The target is a YlxR family protein from a Clostridiaceae bacterium.

Target sequence: MCVACKTRKDKSELLRVVLMPDGRTEIDPSGKMPGRGAYVCKDDKCIAQALKANQLQRGLKTQVDADTMDRLKSIEITEEQR

Starting antibody Fv, with heavy (HC) and light (LC) chains each numbered sequentially: VH: EVQLEQSGAELMKPGASVKISCKATGYTLRLKFFEWIKQRPGHSLEWIGEIITNVGLEYYNEKVKGKVTFTADASSNTAYMQLSSLTSEDSAVYYCARYILSAHYWGQGTTLTVSS VL: DIELTQSPATLSVTPGDSVSLSCRASQSVGRNLHWYQQKSHESPRLLIKYATKRVSGIPSRFSGSGSGTDFTLSINSVETEDFGVYFCQQSSGTTHTFGGGTKLDIK

In silico complex, binder last:
Amino acid sequence: MCVACKTRKDKSELLRVVLMPDGRTEIDPSGKMPGRGAYVCKDDKCIAQALKANQLQRGLKTQVDADTMDRLKSIEITEEQR
Amino acid sequence: EVQLEQSGAELMKPGASVKISCKATGYTLRLKFFEWIKQRPGHSLEWIGEIITNVGLEYYNEKVKGKVTFTADASSNTAYMQLSSLTSEDSAVYYCARYILSAHYWGQGTTLTVSS
Amino acid sequence: DIELTQSPATLSVTPGDSVSLSCRASQSVGRNLHWYQQKSHESPRLLIKYATKRVSGIPSRFSGSGSGTDFTLSINSVETEDFGVYFCQQSSGTTHTFGGGTKLDIK
């Protein structure tokens, strides 16, 4: 479920951010990295809302690393039909 | 290199409206965040709000509700801030700023003078 | 709104002194606290992002610490080019705010 729009979607439509067992946060394109995940649509509006409202931090129950936040602002998203 | 170019100084009468522009060049990010900040002479920086131009999301400081409206032209990578019903309290330098990987870039500022 | 209180308002020092500037938030902002420098007649410049991360190109004499509500900007061995006004800014939630600033003056 996307943390921004609260809509359930296929894993291919979601971007996963993971809290790793070692305490780091990462963008997880595979969906298979170990740890707690929070999900946001591969959509500019949802990503912008999640970044602005700290919705990923709430979903992961921790702060997201600054480098991860910066990479989310620059990530390239394949355009998909909605 | 990212640059933010703001429109020139404005001299306005009370009650008028003004529109300040901020054009970004050297585009490097998909999400286009533009922040607006006010600074009256001798005062601190005041956050006005922000627009994310490619998705049309707008966030305003509650204190400027009804005074400020953000718009954008996504094709020209330009954000606009309109101030309405101008008073002398609106005389200030207005900055746009943009968060870009590892940096936070500021425009040169637009001086607005409101006088009778 | 989250209020940021900076202290002292003015700090007068001699080049070579080390100083600490305080920023206190009215509620927790986590590490969403950033430090800016503004010199006379210039736009502000970002020094420290996310409480502790120095921006590329900022001298190592600048450092940030803190989380939650209490934050510090430290300048080790102040240089003449460091004089100016320093602002903290929080980016927690949808509304951002700036502190009132600390002016760093030459003694």

All structures and binding effects described here came from computer prediction, not from laboratory measurement.

The first trial was LC T94->V, in CDR-L3, where the threonine rested against target K52 and hydrogen-bonded to it through the backbone. The predicted consequence for complex formation was negligible. Valine kept both interactions, suggesting that the threonine hydroxyl was dispensable.

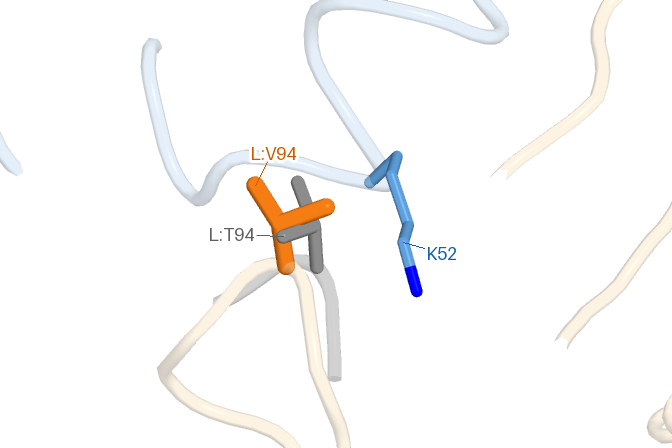
LC T94->V beside target K52, with the old side chain gray, the new one orange and the target blue. Each close-up shows one of several predicted models, with close polar atoms joined by dashes; the description keeps to bonds found in a majority of the models.

Next door, LC G93->L replaced a glycine that only grazed target K52 and N54. With this mutation, predicted affinity held steady. Leucine merely brushed N54, apparently finding little use for its extra bulk.

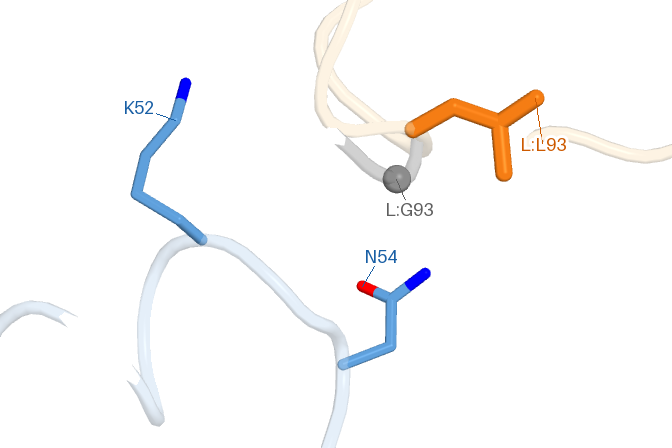
LC G93->L with target K52 and N54.

LC N32->R + LC Y50->H altered a CDR-L1 asparagine at the edge of target N54 and Q63, and a CDR-L2 tyrosine lying against target A66. The prediction flagged a loss of affinity. The variant could not be placed reliably on the target, so neither its contacts nor the responsible mutation could be identified.

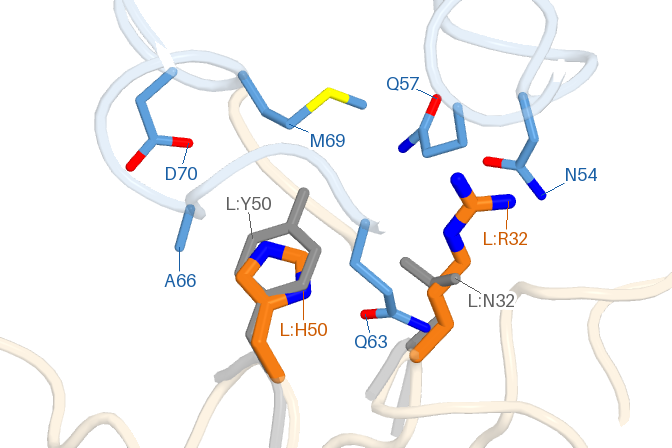
LC N32->R + LC Y50->H laid onto the earlier design's pose, with target N54, Q57, Q63, A66, M69 and D70.

HC V55->Y enlarged a CDR-H2 valine nestled against target D44 and K45. With tyrosine engineered in, the antibody was predicted to be a looser partner. Its binding position became uncertain, perhaps because the ring was too big for a spot so close to the target helix.

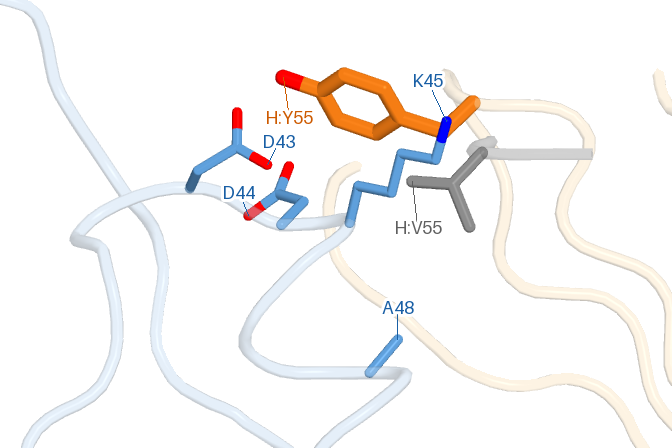
HC V55->Y with target D43, D44, K45 and A48.

Consider HC Y99->R, in CDR-H3, whose tyrosine hydrogen-bonded to target D70 and leaned on both D70 and K73. Relative to the current lead, still the starting design, computed affinity was lowered. No dependable structure of the complex emerged. Arginine could in principle pair with D70, but it would sacrifice the aromatic ring and bring positive charge near K73.

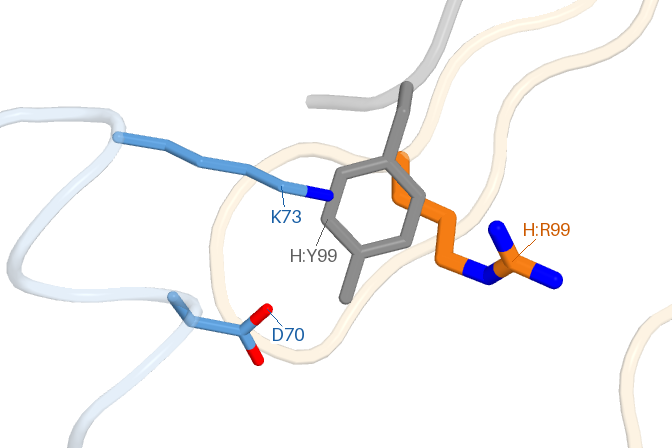
HC Y99->R with target D70 and K73.

HC S102->G + LC R31->Q changed a CDR-H3 serine that skimmed target D70 and a CDR-L1 arginine that met target Q63 through packing and a backbone hydrogen bond. The pair made no real difference to predicted binding. Glycine stayed marginal and glutamine loosened the hold on Q63, while HC R30 picked up target E76, possibly in compensation.

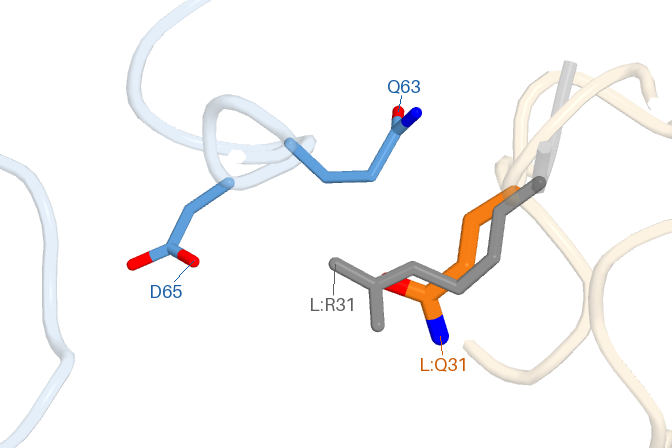
LC R31->Q with target Q63 and D65.

HC L29->R + LC S92->T modified two lightly engaged residues, a CDR-H1 leucine near target K73 and S74 and a CDR-L3 serine near target N54. Modelled affinity stayed level. Arginine reached S74 and formed a salt bridge with target E76, while threonine remained peripheral. Exposed salt bridges often earn little, and HC R30 now also sat near the like charge of target R82.

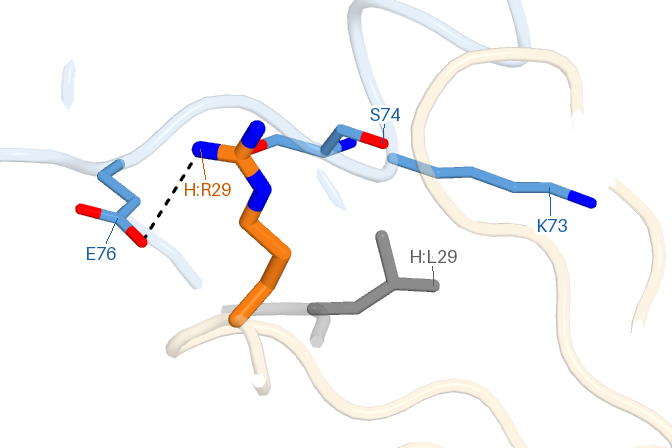
HC L29->R with target K73, S74 and E76.

LC S92->W revisited that serine on the fringe of target N54. This trial registered a predicted affinity gain, and the variant became the current lead. Tryptophan spread across target N54, Q57 and R58, with a backbone hydrogen bond to N54. Elsewhere, LC N32 bonded to target Q63 and LC Y50 reached target M69. A broad ring can cover the stems of polar side chains, which probably explains why it helped where threonine had not.

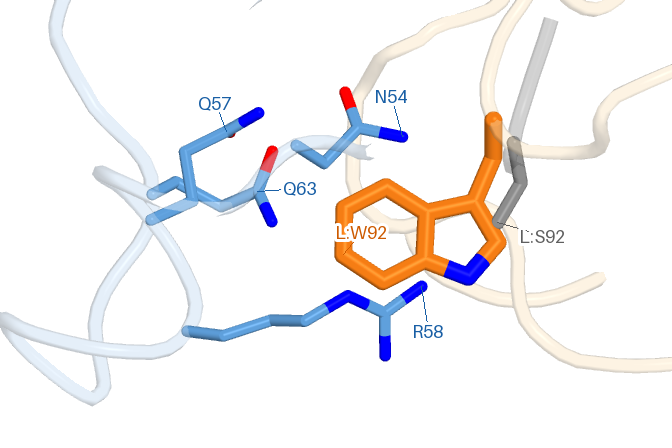
LC S92->W with target N54, Q57, R58 and Q63.

HC L31->R + HC F33->Y came next, both in CDR-H1. The leucine sat against target D44 and I47, and the phenylalanine against target A48. Together the mutations made a tighter predicted partner, and both entered the current lead. Arginine preserved the leucine's contacts and added hydrogen bonds to the target backbone at L72, K73 and I75, while tyrosine only lightly touched target A48, L51 and K73. Arginine suits the free carbonyls at a helix end, but neither mutation was tested alone.

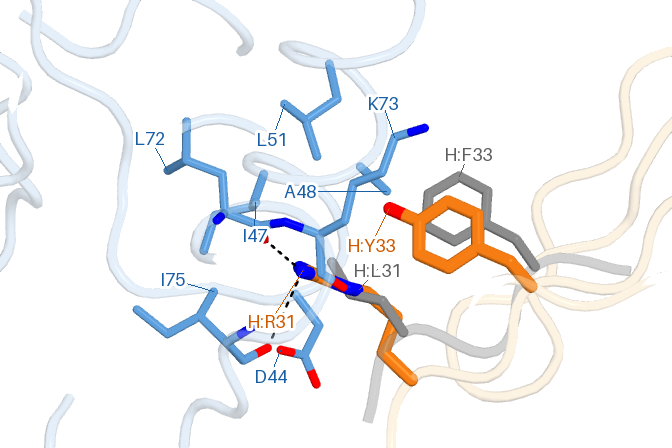
HC L31->R + HC F33->Y with target D44, I47, A48, L51, L72, K73 and I75.

Then came LC W92->T, at the tryptophan now covering target N54 and Q57 and bonding to N54 through the backbone. Against the current lead, computed affinity was sharply lowered. The antibody no longer settled into a trustworthy position. Threonine had been tolerated in place of serine, so the likely problem was the missing ring.

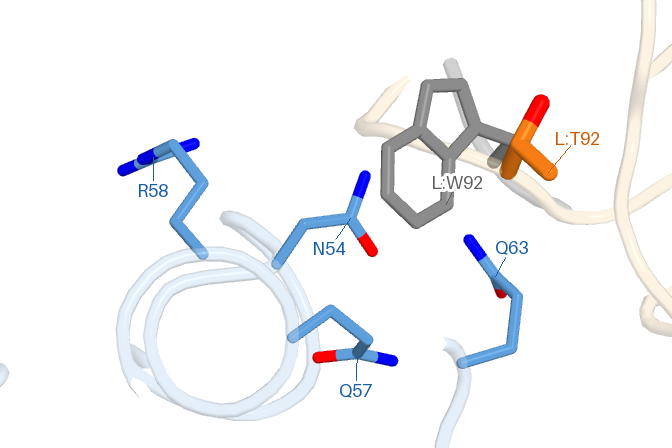
LC W92->T with target N54, Q57, R58 and Q63.

HC R31->Y + LC R31->S exchanged an arginine on each chain. The HC one touched target D44 and I47 and bonded to the backbone of L72, K73 and I75, while the LC one made a backbone hydrogen bond to target Q63. The predicted effect on complex formation was a gain, and both were carried into the current lead. Yet tyrosine made no consistent contact in this model, serine hardly reached Q63, and HC R30 lost a hydrogen bond to target E76. The contacts did not explain the improvement.

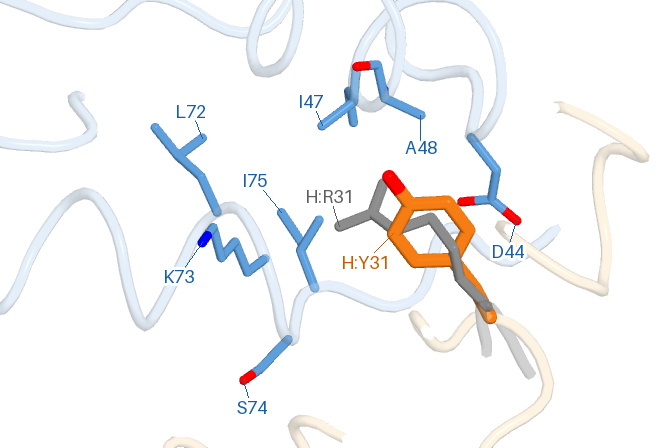
HC R31->Y with target D44, I47, A48, L72, K73, S74 and I75.

LC K49->N + LC T94->K changed a framework lysine salt-bridged to target D70 and the threonine whose backbone bonded to target K52. Predicted affinity fell steeply. Asparagine scarcely reached D70, and the new lysine kept the backbone bond but put a positive charge beside K52. Either the lost bridge or charge repulsion could have been responsible.

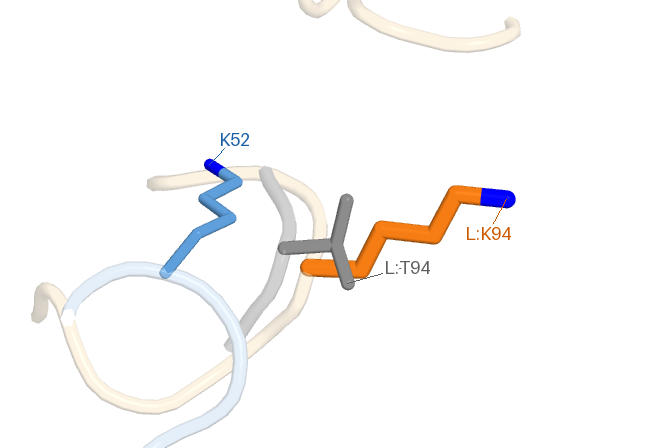
LC T94->K with target K52.

HC Y33->D swapped a ring, by now resting on target K73, for a short acid. The model signalled a large loss of affinity. Aspartate found no lasting contact, and the links from HC N54 to target D44 and from LC Y50 to target M69 disappeared. Since phenylalanine and tyrosine had both been accommodated, aromatic bulk seemed more useful here than a charge opposite to the lysine's.

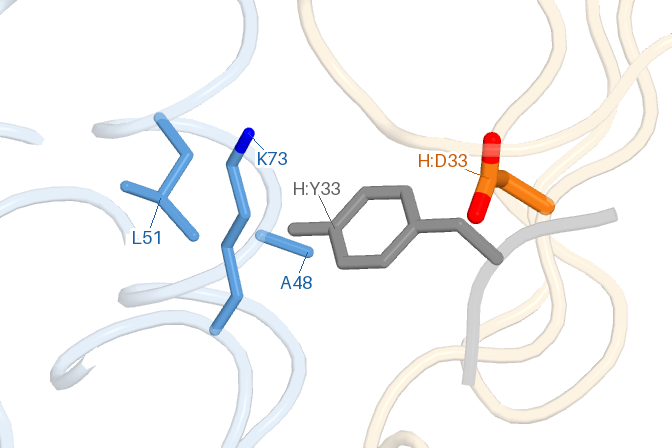
HC Y33->D with target A48, L51 and K73.

HC Y99->M replaced a tyrosine that, in the current lead, only brushed target K73. With methionine built in, the antibody was expected to be a much looser partner. The new side chain had no stable hold on the target, and HC Y31 took over from HC Y33 against K73. Given the earlier arginine result, the ring at HC 99 may have supported the surrounding loops in a way that flexible side chains could not.

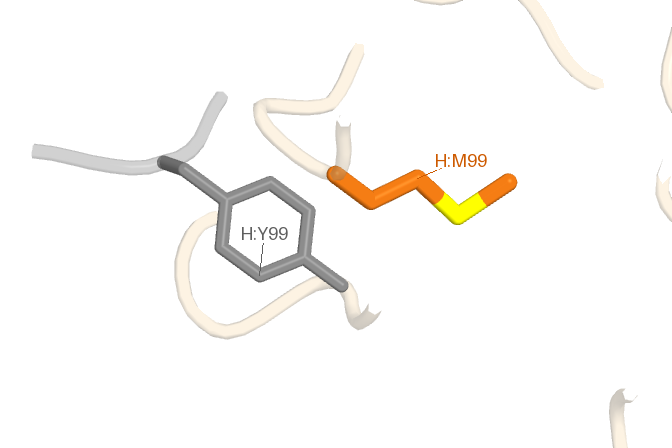
HC Y99->M, with the old binder laid onto the new pose and no target residue close enough to draw.

HC V55->I added a single carbon to the valine against target D44 and K45. Compared with the current lead, modelled affinity was greatly reduced. Isoleucine touched the same residues, so the contacts offered no explanation. Taken with the tyrosine trial, the result suggested little room for anything larger than valine.

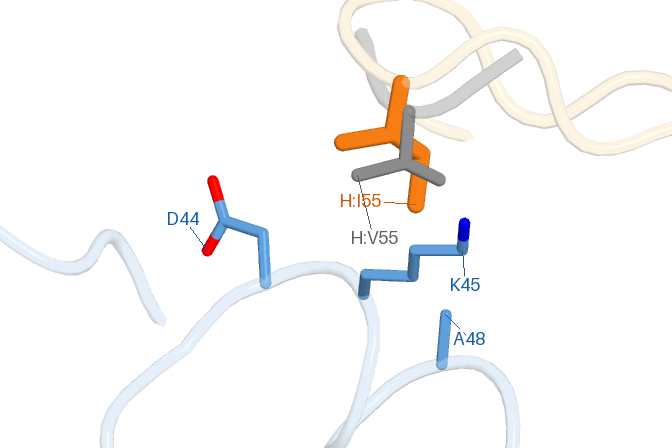
HC V55->I with target D44, K45 and A48.

LC G30->L gave a side chain to a CDR-L1 glycine in faint contact with target Q63. The computed consequence was stronger binding, and this variant became the current lead. Leucine settled against Q63, LC S31 gained packing and a backbone hydrogen bond there, and LC N32 bonded to target Q57. The leucine probably added buried surface while steadying the loop for its neighbors.

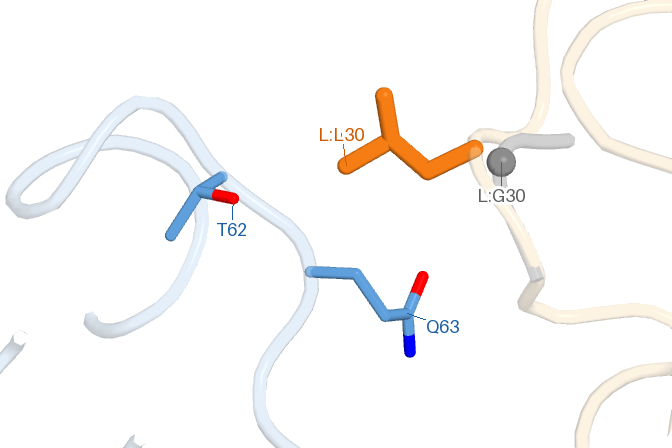
LC G30->L with target T62 and Q63.

LC T94->V returned in this new setting, where the threonine's backbone still bonded to target K52. Predicted affinity held steady, and the mutation was not kept. Valine retained the bond and leaned on K52, as did HC W47, while HC S102 bonded to target D70. These additions brought no evident benefit, consistent with the backbone being the useful part of LC 94.

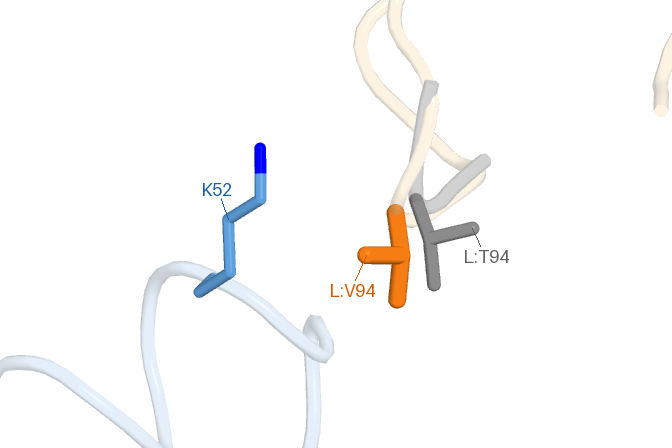
LC T94->V with target K52.

HC L29->I altered a leucine that by then had no persistent contact with the target. The prediction indicated essentially no change in affinity. Isoleucine was equally detached, and with arginine also tolerated earlier, this position appeared to contribute little.

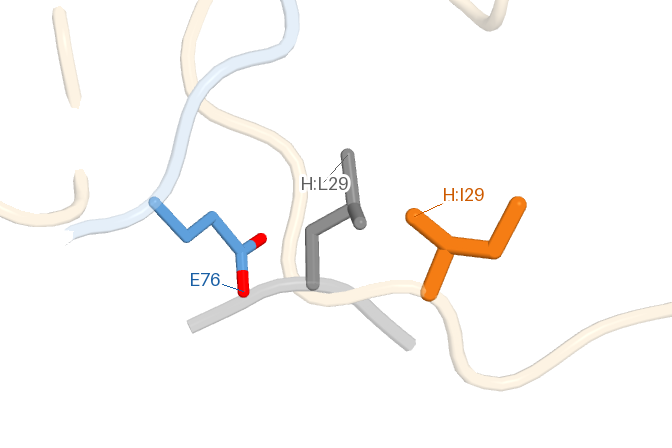
HC L29->I with target E76.

The best design overall was the lead established by LC G30->L. It differed from the start by HC L31->Y + HC F33->Y + LC G30->L + LC R31->S + LC S92->W, and it was predicted to bind far better, with a confidently modelled interface.

Final sequence: VH: EVQLEQSGAELMKPGASVKISCKATGYTLRYKYFEWIKQRPGHSLEWIGEIITNVGLEYYNEKVKGKVTFTADASSNTAYMQLSSLTSEDSAVYYCARYILSAHYWGQGTTLTVSS VL: DIELTQSPATLSVTPGDSVSLSCRASQSVLSNLHWYQQKSHESPRLLIKYATKRVSGIPSRFSGSGSGTDFTLSINSVETEDFGVYFCQQSWGTTHTFGGGTKLDIK

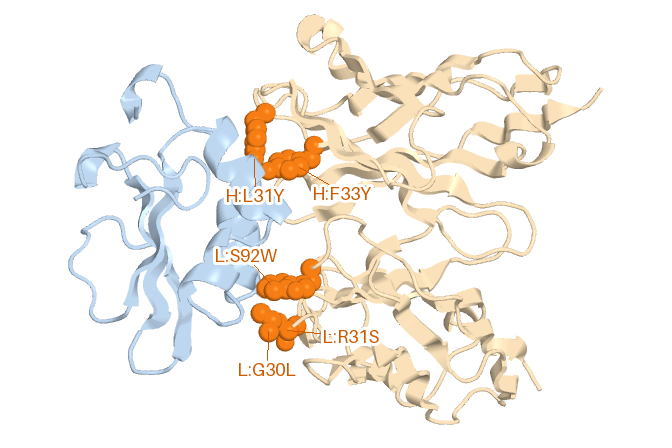
The final complex, with the target pale blue, the binder pale orange and side chains that differ from the start as orange spheres.

For this target, the predictions favor broad or hydrophobic side chains laid over its polar surface: tryptophan at LC 92 across target N54, Q57 and R58, and leucine at LC 30 against target Q63. Hydrogen bonds from LC S31, N32 and S91 surround that patch. Along the target helix bearing D44, K45, A48 and Q49, the final model places HC Y31, I52, V55 and L57, with compact valine preferred at HC 55. Aromatic rings are also favored at HC 33 and HC 99, even where they make little direct contact.

Complementary charges complete the modelled interface, although none was tested alone. HC R30 pairs with target D44, HC E50 with target K52, LC K53 with target D67, and LC K49 with target D70. Target K52 also bonds to LC H96 and to the backbone at LC 94, where threonine or valine serves equally well, while LC Y50 covers target A66 and M69.

The predictions argue against enlarging HC 55 or removing the rings at HC 33, HC 99 and LC 92. They also disfavor LC K49->N + LC T94->K and LC N32->R + LC Y50->H, at least as pairs. The changes tried at HC 29 and LC 93 offered no predicted advantage.